Researcher: Which surface does this 70-residue minibinder cover on its target, the acyl carrier protein from Amycolatopsis?

Target sequence: MSLTVEKIHADVAELLGCDVAELKPETDLTDLGLDSMRIMGLVEQWRADGADTLEFADLAEQPNLGHWTKILTGNAA

Starting binder: SAAERRKIRRVIIFAKDLIDSIALLIVALKNALESGEGDGEETKALIAYYRRQKPRQKRIYNKYKRLLAA

The predicted pose of the binder on its target:
């Protein structure tokens, strides 16, 4: 099973209560209400979806979709 | 490098906030359980889950603090 860029964007948009079209790769998600509890929730969710080596620090070090999609799918140049 | 240290500091900040948030959330969940608010079985499960997460997050916090101090 694999996560897609589309699913990752949809999961983040749903979590933050915003339109997926508003999410740019460089957007600092903390400006949209991302916090530590939400990051932990995404880690647990995405591990269950097949990213079983994902760690909290991987998401916390750079809280944006460009970084996240790159580490989860390899497709965020 | 400065960029790597910035990422390490960000992880430390998030881990500390997570630990503090978990502690507060457990208190709030216990209060909700005592008042009969919400689904009691779901609340008990959340308390148990977050009690398990706190020591895991402390290990991350300490690891990155050590990395920053090196």
């Amino acid at each position: 099973m694999s996560l897609t860029v589309e699913k990752i964007h949809a999961d983040v948009a749903e979590l933050l209560g915003c339109d997926v079209a508003e999410l740019k790769p460089e957007t600092d998600l903390t400006d949209l209400g991302l916090d530590s509890m939400r990051i932990m929730g995404l880690v647990e969710q995405w591990r269950a979806d097949g990213a079983d080596t994902l760690e909290f620090a991987d998401l916390a070090e750079q809280p944006n979709l460009g970084h996240w999609t790159k580490i989860l799918t390899g497709n965020a140049a | 490098s400065a960029a790597e240290r910035r990422k390490i500091r960000r992880v430390i900040i998030f881990a500390k906030d997570l630990i503090d948030s978990i502690a507060l959330l457990i208190v709030a969940l216990k209060n909700a359980l005592e008042s009969g608010e919400g689904d009691g079985e779901e609340t008990k499960a959340l308390i148990a889950y977050y009690r398990r997460q706190k020591p895991r997050q402390k290990r991350i916090y300490n690891k990155y603090k050590r990395l920053l101090a090196a």

Modeller: A mostly helical patch, where the target's hydrophobic Met37, Ile39, Met40, Phe56, Ala57 and Ala60 lie alongside its polar Ser36, Glu44, Glu61 and Gln62. Two binder helices face it. All structures and outcomes here are computer predictions, not measurements. Each step is compared with the reference, the best design up to that point.

Researcher: The first step combines Arg10Asp, Phe14Tyr and Tyr50Phe in the binder. How does it fare?

Modeller: It ranks far worse. In the reference, binder Arg10 hydrogen-bonds to the backbone of target Glu61, while binder Phe14 nestles against target Ile39, Phe56 and Ala60. An aspartate might repel that glutamate, but the variant cannot be placed reliably, so the cause is uncertain.

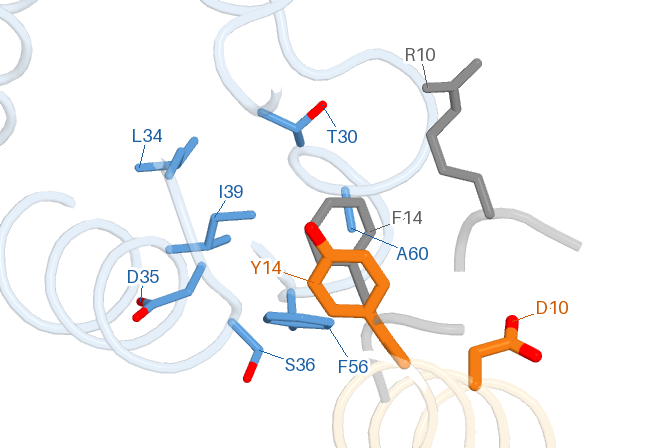
Phe14Tyr and Arg10Asp, with old side chains gray, new ones orange, and target residues including Ser36, Ile39 and Phe56 blue. Only one of the repeated predictions is pictured each time, with dashes for its possible hydrogen bonds; some don't hold up in repeat predictions, and the text doesn't count them.

Researcher: What about Lys7Met, Leu18Phe and Tyr49Ala?

Modeller: That is a far poorer predicted binder. It removes the lysine that hydrogen-bonds to target Gln62 and the tyrosine lying against target Met40 and Glu44, and enlarges a leucine already meeting target Ser36, Met37, Met40 and Phe56. No dependable arrangement emerges to show the new contacts.

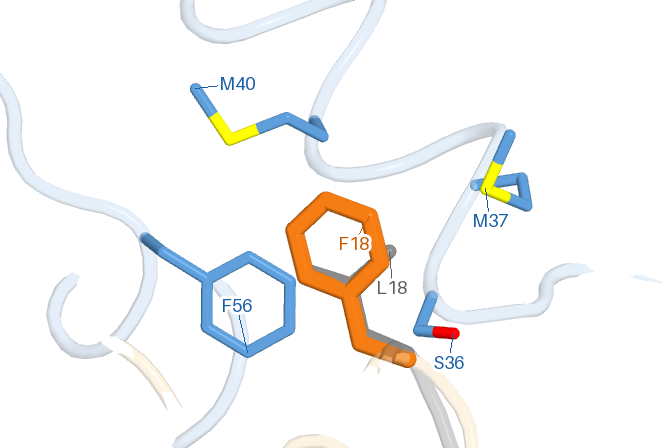
Leu18Phe with target Ser36, Met37, Met40 and Phe56.

Researcher: And Phe14Gln, Leu18Asn and Tyr50Val?

Modeller: This comes out far behind. Two hydrophobic interface residues on the binder's first helix become polar, and its second helix loses a ring covering target Met37 and Met40. Amides may suit this greasy surface poorly, though the new binding position is unresolved.

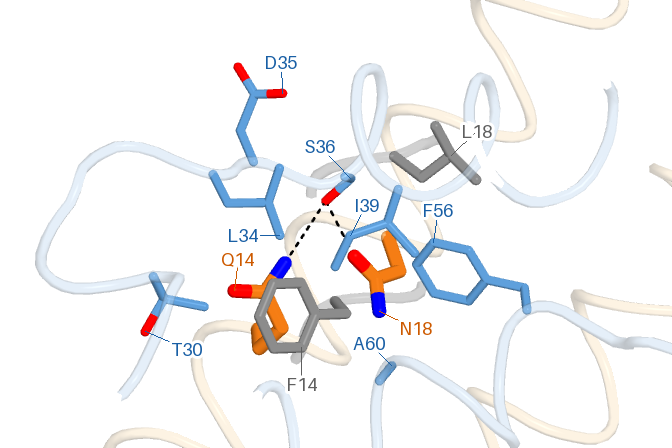
Phe14Gln and Leu18Asn with target Ser36, Ile39, Phe56 and Ala60.

Researcher: How do Phe14Tyr, Leu18Met and Tyr50Trp do?

Modeller: They rank far worse, with no trustworthy placement. The residues that face target Phe56, Met37 and Met40 in the reference stay aromatic or hydrophobic, so preserving chemical class seems insufficient. Shape may matter too.

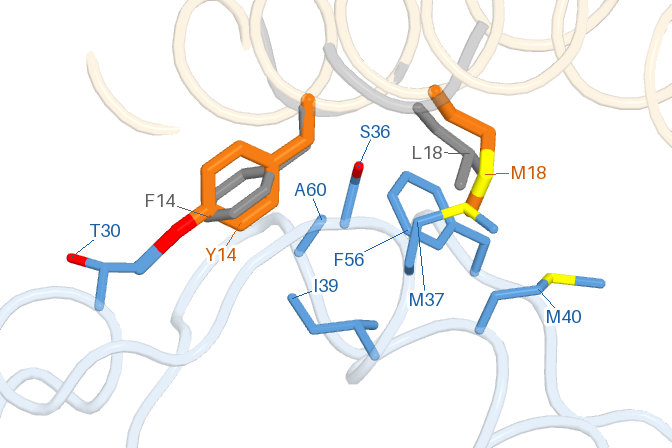
Phe14Tyr and Leu18Met with target Ser36, Met37, Met40 and Phe56.

Researcher: What happens with Arg10Asn, Val11Leu and Leu25Met?

Modeller: The design is predicted to bind much more weakly. In the reference, binder Val11 sits against target Ala57, Ala60 and Glu61, whereas binder Leu25 only grazes target Met37. A longer residue at position 11 could crowd those alanines, but the new geometry is too uncertain to tell.

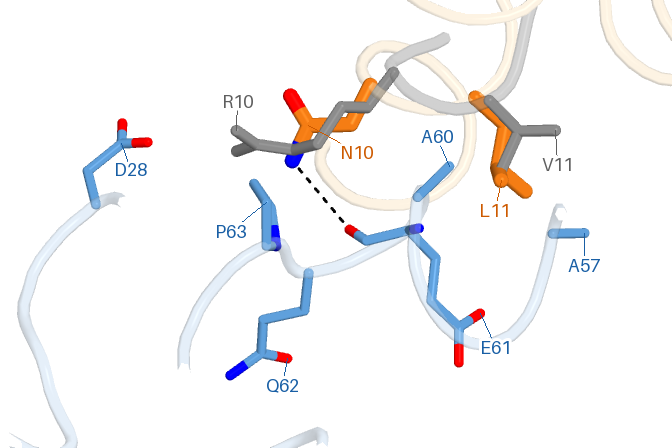
Val11Leu and Arg10Asn with target Ala57, Ala60, Glu61 and Pro63.

Researcher: And Arg10His, Val11Ser and Leu18Met?

Modeller: They come out far behind, without a credible placement. Serine offers less nonpolar surface than valine to the target's alanines, and histidine may miss the arginine's hydrogen bond to target Glu61. Neither effect can be separated from that of Leu18Met.

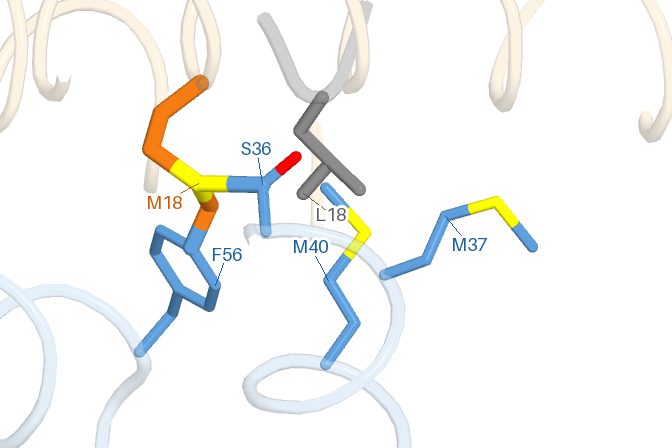
Leu18Met with target Ser36, Met37, Met40 and Phe56.

Researcher: What does Leu18Ala do alone?

Modeller: It ranks far better and becomes the reference. The leucine's side-chain contacts with target Ser36, Met37, Met40 and Phe56 go, and a backbone hydrogen bond to that serine now comes from binder Ala18 instead of Phe14. Binder Phe14 also reaches target Asp35, and binder Ile22 meets both target methionines. Leucine was plausibly too bulky here, and a methyl group lets the first helix settle more comfortably.

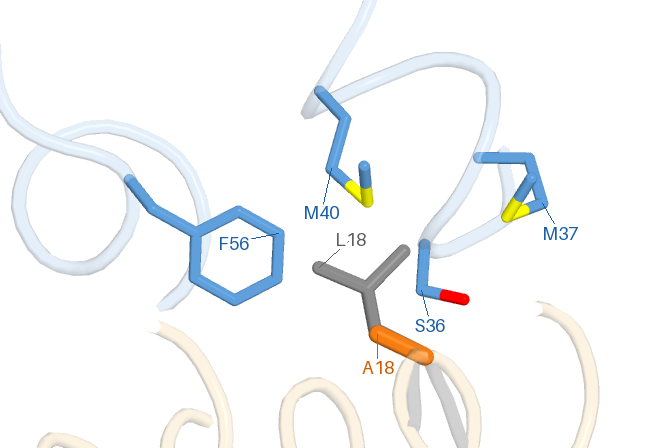
Leu18Ala with target Ser36, Met37, Met40 and Phe56.

Researcher: With Ala18 carried forward, what about Lys7Glu, Val11Leu and Tyr50Phe?

Modeller: The result ranks far worse and has no reliable docking position. In the reference, binder Lys7 touches target Glu61 and hydrogen-bonds to target Gln62, so reversing its charge could cause repulsion. Extra bulk beside the target's alanines, or the missing hydroxyl near its methionines, might also contribute.

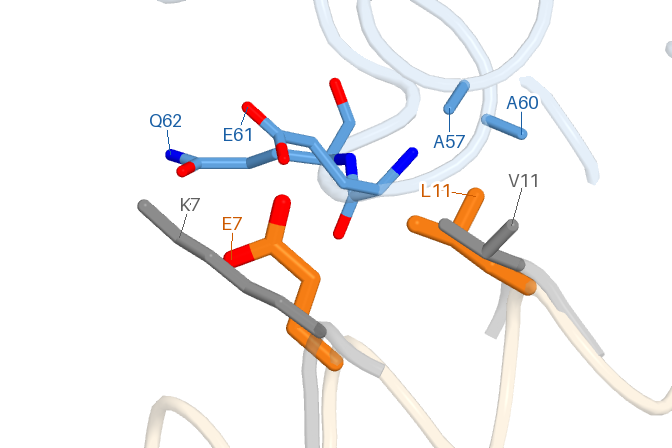
Val11Leu and Lys7Glu, overlaid on the earlier design's pose, with target Ala57, Ala60, Glu61 and Gln62.

Researcher: How about Lys7Ile, Phe14Ile and Gln57Asn?

Modeller: That makes a far poorer predicted binder, whose contacts cannot be assigned. The lysine's hydrogen-bonding group is gone, and the glutamine touching target Phe56 is shortened. A branched isoleucine probably cannot cover the broad target surface that the ring at position 14 does, though the three effects are entangled.

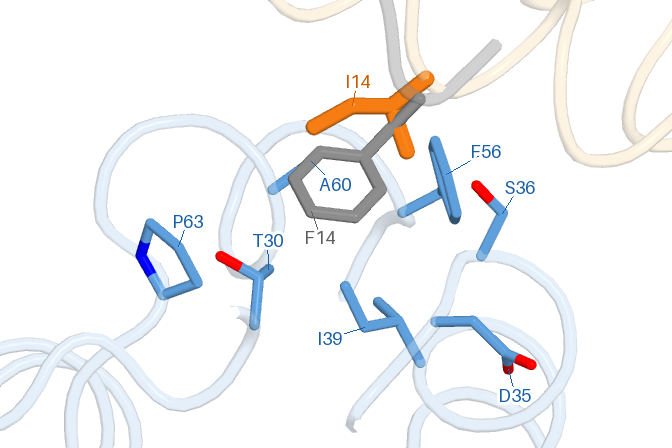
Phe14Ile with target Thr30, Ser36, Ile39, Phe56 and Ala60.

Researcher: What comes of Arg10Asn, Tyr49Lys and Tyr64His?

Modeller: They come out ahead, and all three join the reference. Binder Asn10 keeps the arginine's hydrogen bond to the backbone of target Glu61. Binder Lys49 forms a salt bridge with target Glu44, which the tyrosine merely leaned on. Binder His64 only brushes target Ala57, which the old ring rested against, and binder Ile22 loses target Met37. The charge pair is a plausible source of the gain, but it is not tested separately.

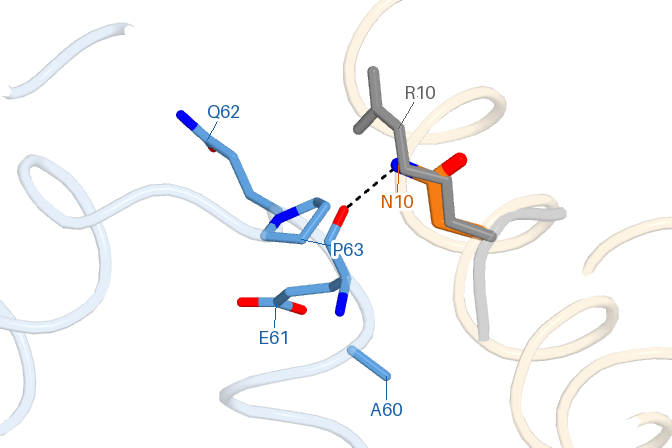
Arg10Asn with target Ala60, Glu61, Gln62 and Pro63.

Researcher: And Ala15His, Gln53Val and Gln57Met?

Modeller: They rank far worse. Binder position 15 loses its faint touch on target Phe56, and position 53 leaves target Met40. Binder Met57 retains target Phe56 and adds target Ala57, but binder Val11 loses both target alanines and binder Tyr50 loses target Met37. Such scattered losses suggest the binder has shifted.

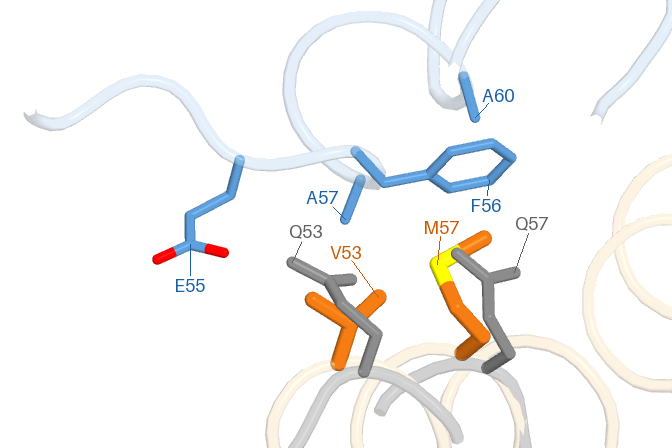
Gln57Met and Gln53Val, with the old binder overlaid on the new pose, beside target Glu55, Phe56, Ala57 and Ala60.

Researcher: What about Gln57Met by itself?

Modeller: It is predicted to bind much more weakly. This second-helix residue keeps target Phe56 and adds target Met40, while binder Lys7 gains a hydrogen bond to target Gln62. The contacts don't explain the drop, but this mutation alone is enough to cause it.

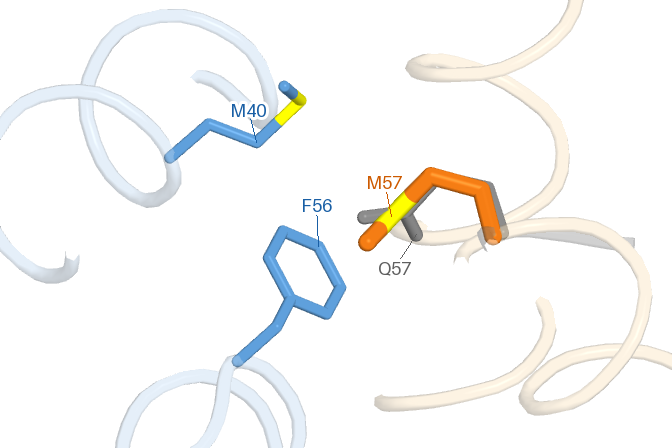
Gln57Met with target Met40 and Phe56.

Researcher: And Lys7Ile by itself?

Modeller: It ranks worse. The lysine lies against target Glu61, and the isoleucine touches both that residue and target Gln62. Contact is wider, but a positive side chain probably suits this acidic, polar edge better than a hydrocarbon does.

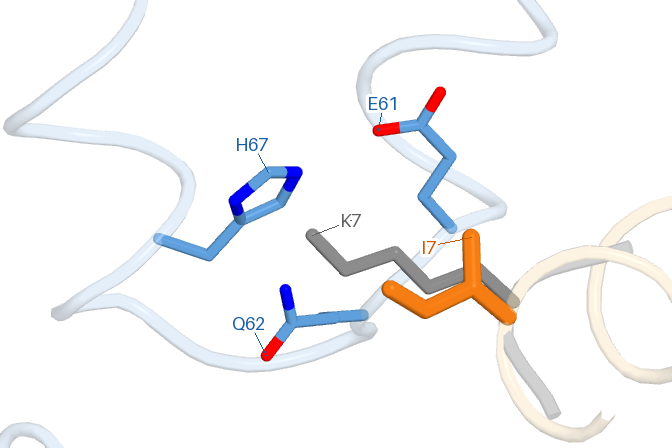
Lys7Ile with target Glu61, Gln62 and His67.

Researcher: How does Ala3Glu fare?

Modeller: It ranks about the same, so the reference stays. Neither residue, near the start of the binder's first helix, makes lasting contact with the target, which may be why the added charge is tolerated.

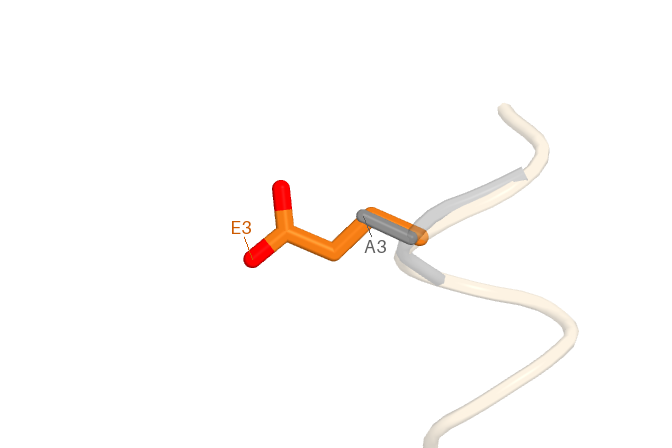
Ala3Glu, with no target residue near enough to draw.

Researcher: What if Ala3Glu comes with Ile8Leu and Gln57Met?

Modeller: That comes out far behind. Binder positions 3 and 8 stay off the interface. Binder Met57 extends from target Phe56 to Ala57 and Ala60, while binder Lys7 and Asn10 no longer rest against target Glu61. Given its effect alone, Gln57Met could account for the result.

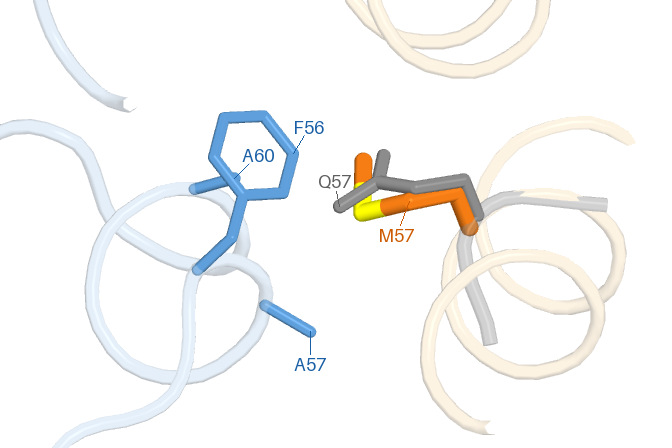
Gln57Met, with the old binder overlaid on the new pose, beside target Phe56, Ala57 and Ala60.

Researcher: What does Ile22Arg do?

Modeller: It gives a far poorer predicted binder. Arginine still meets target Met40, and binder Phe14 gains target Leu34, but binder Ser21 loses target Met37 and the salt bridge from binder Lys49 to target Glu44 breaks. A long, charged side chain beside the methionines seems to unsettle neighbouring contacts.

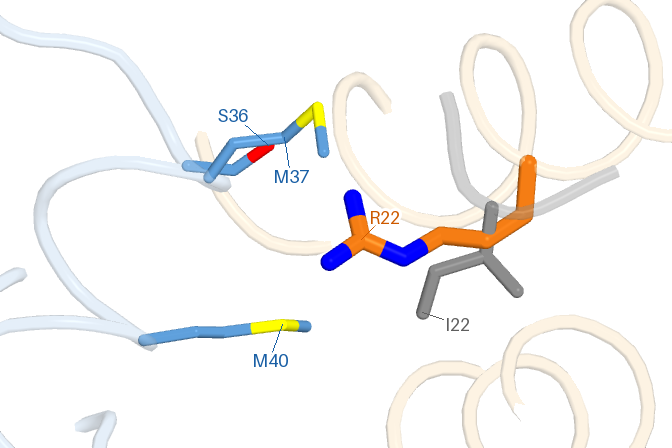
Ile22Arg with target Ser36, Met37 and Met40.

Researcher: And Ile60Trp?

Modeller: It ranks worse. On the binder's second helix, the isoleucine contacts target Phe56, and tryptophan spreads to target Glu55 and Ala57 as well. The large ring may fit awkwardly, though the contacts offer no clear reason.

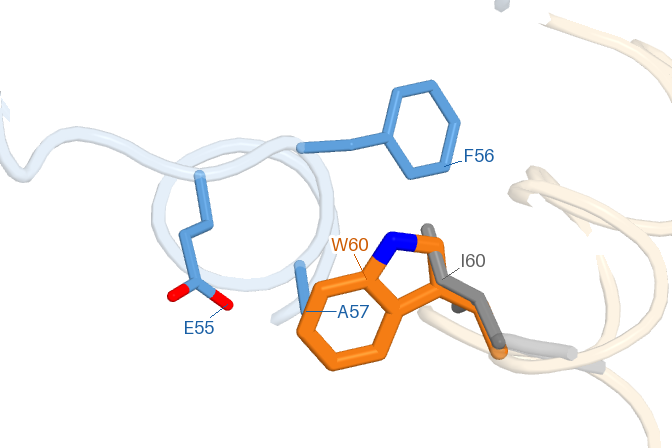
Ile60Trp with target Glu55, Phe56 and Ala57.

Researcher: How do Ile8Leu, Glu34Ala and Gln57Met do together?

Modeller: Predicted binding is much weaker. Binder positions 8 and 34 have no stable target partner before or after, and methionine touches target Phe56 as glutamine does. These contacts reveal little, but the outcome matches Gln57Met alone.

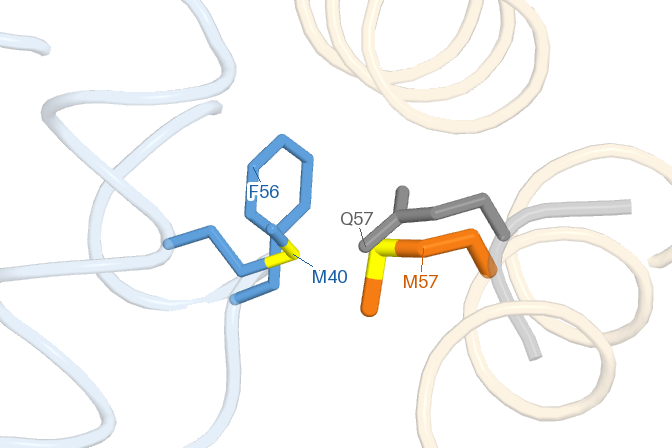
Gln57Met beside target Met40 and Phe56.

Researcher: What about Leu25Tyr, Ala28Ser and Gln57Met?

Modeller: They rank far worse. Binder position 25 still skims target Met37, position 28 stays out of contact, and position 57 keeps target Phe56. Hydrogen bonds appear from binder Lys7 to target Gln62 and from binder Gln53 to target Glu44, yet they apparently cannot offset Gln57Met.

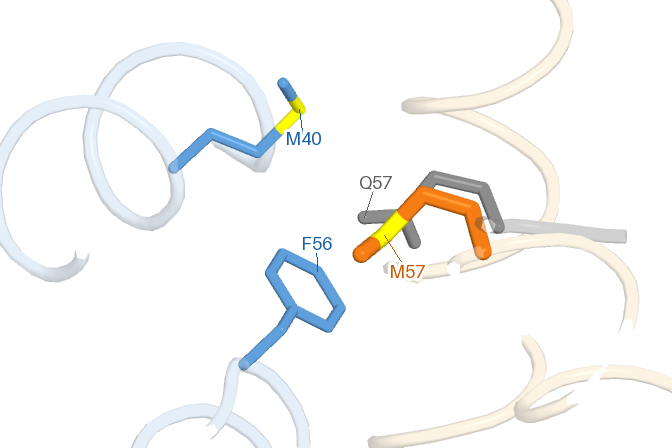
Gln57Met shown with target Met40 and Phe56.

Researcher: Which design is best overall?

Modeller: The one carrying Arg10Asn, Leu18Ala, Tyr49Lys and Tyr64His. It ranks far better than the start, and its interface is predicted with confidence.

Final binder: SAAERRKIRNVIIFAKDAIDSIALLIVALKNALESGEGDGEETKALIAKYRRQKPRQKRIYNKHKRLLAA

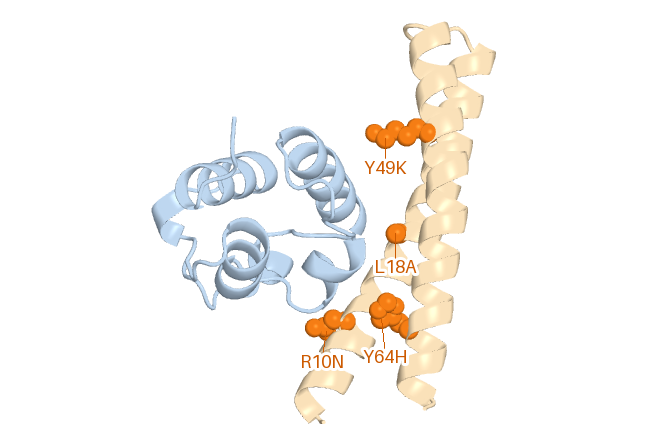
The whole final complex, with the target pale blue, the binder pale orange, and side chains that differ from the start as orange spheres.

Researcher: So what does this target want from a binder?

Modeller: On the binder's first helix, the predictions most clearly favor a small residue at position 18, where alanine's backbone joins binder Asp17 in hydrogen-bonding to target Ser36. Around it, they favor keeping the hydrophobic contacts: binder Val11 against target Ala57 and Ala60, binder Phe14 across target Ile39, Phe56 and Ala60, and binder Ile22 against target Met40. Positions 11 and 14 change only in combinations, so their requirements are less certain.

At the edges, the predictions favor polar partners: binder Lys7 and Asn10 beside target Glu61, and probably binder Lys49 opposite target Glu44. On the second helix, binder Tyr50 and Gln53 cover the target's methionines, while binder Gln57 and Ile60 are the preferred neighbours of target Phe56.

The changes to avoid are bulk at binder position 18, isoleucine at 7, arginine at 22, methionine at 57 and tryptophan at 60. Several of these touch more of the target and still rank worse, so added contact alone is a poor guide to predicted binding.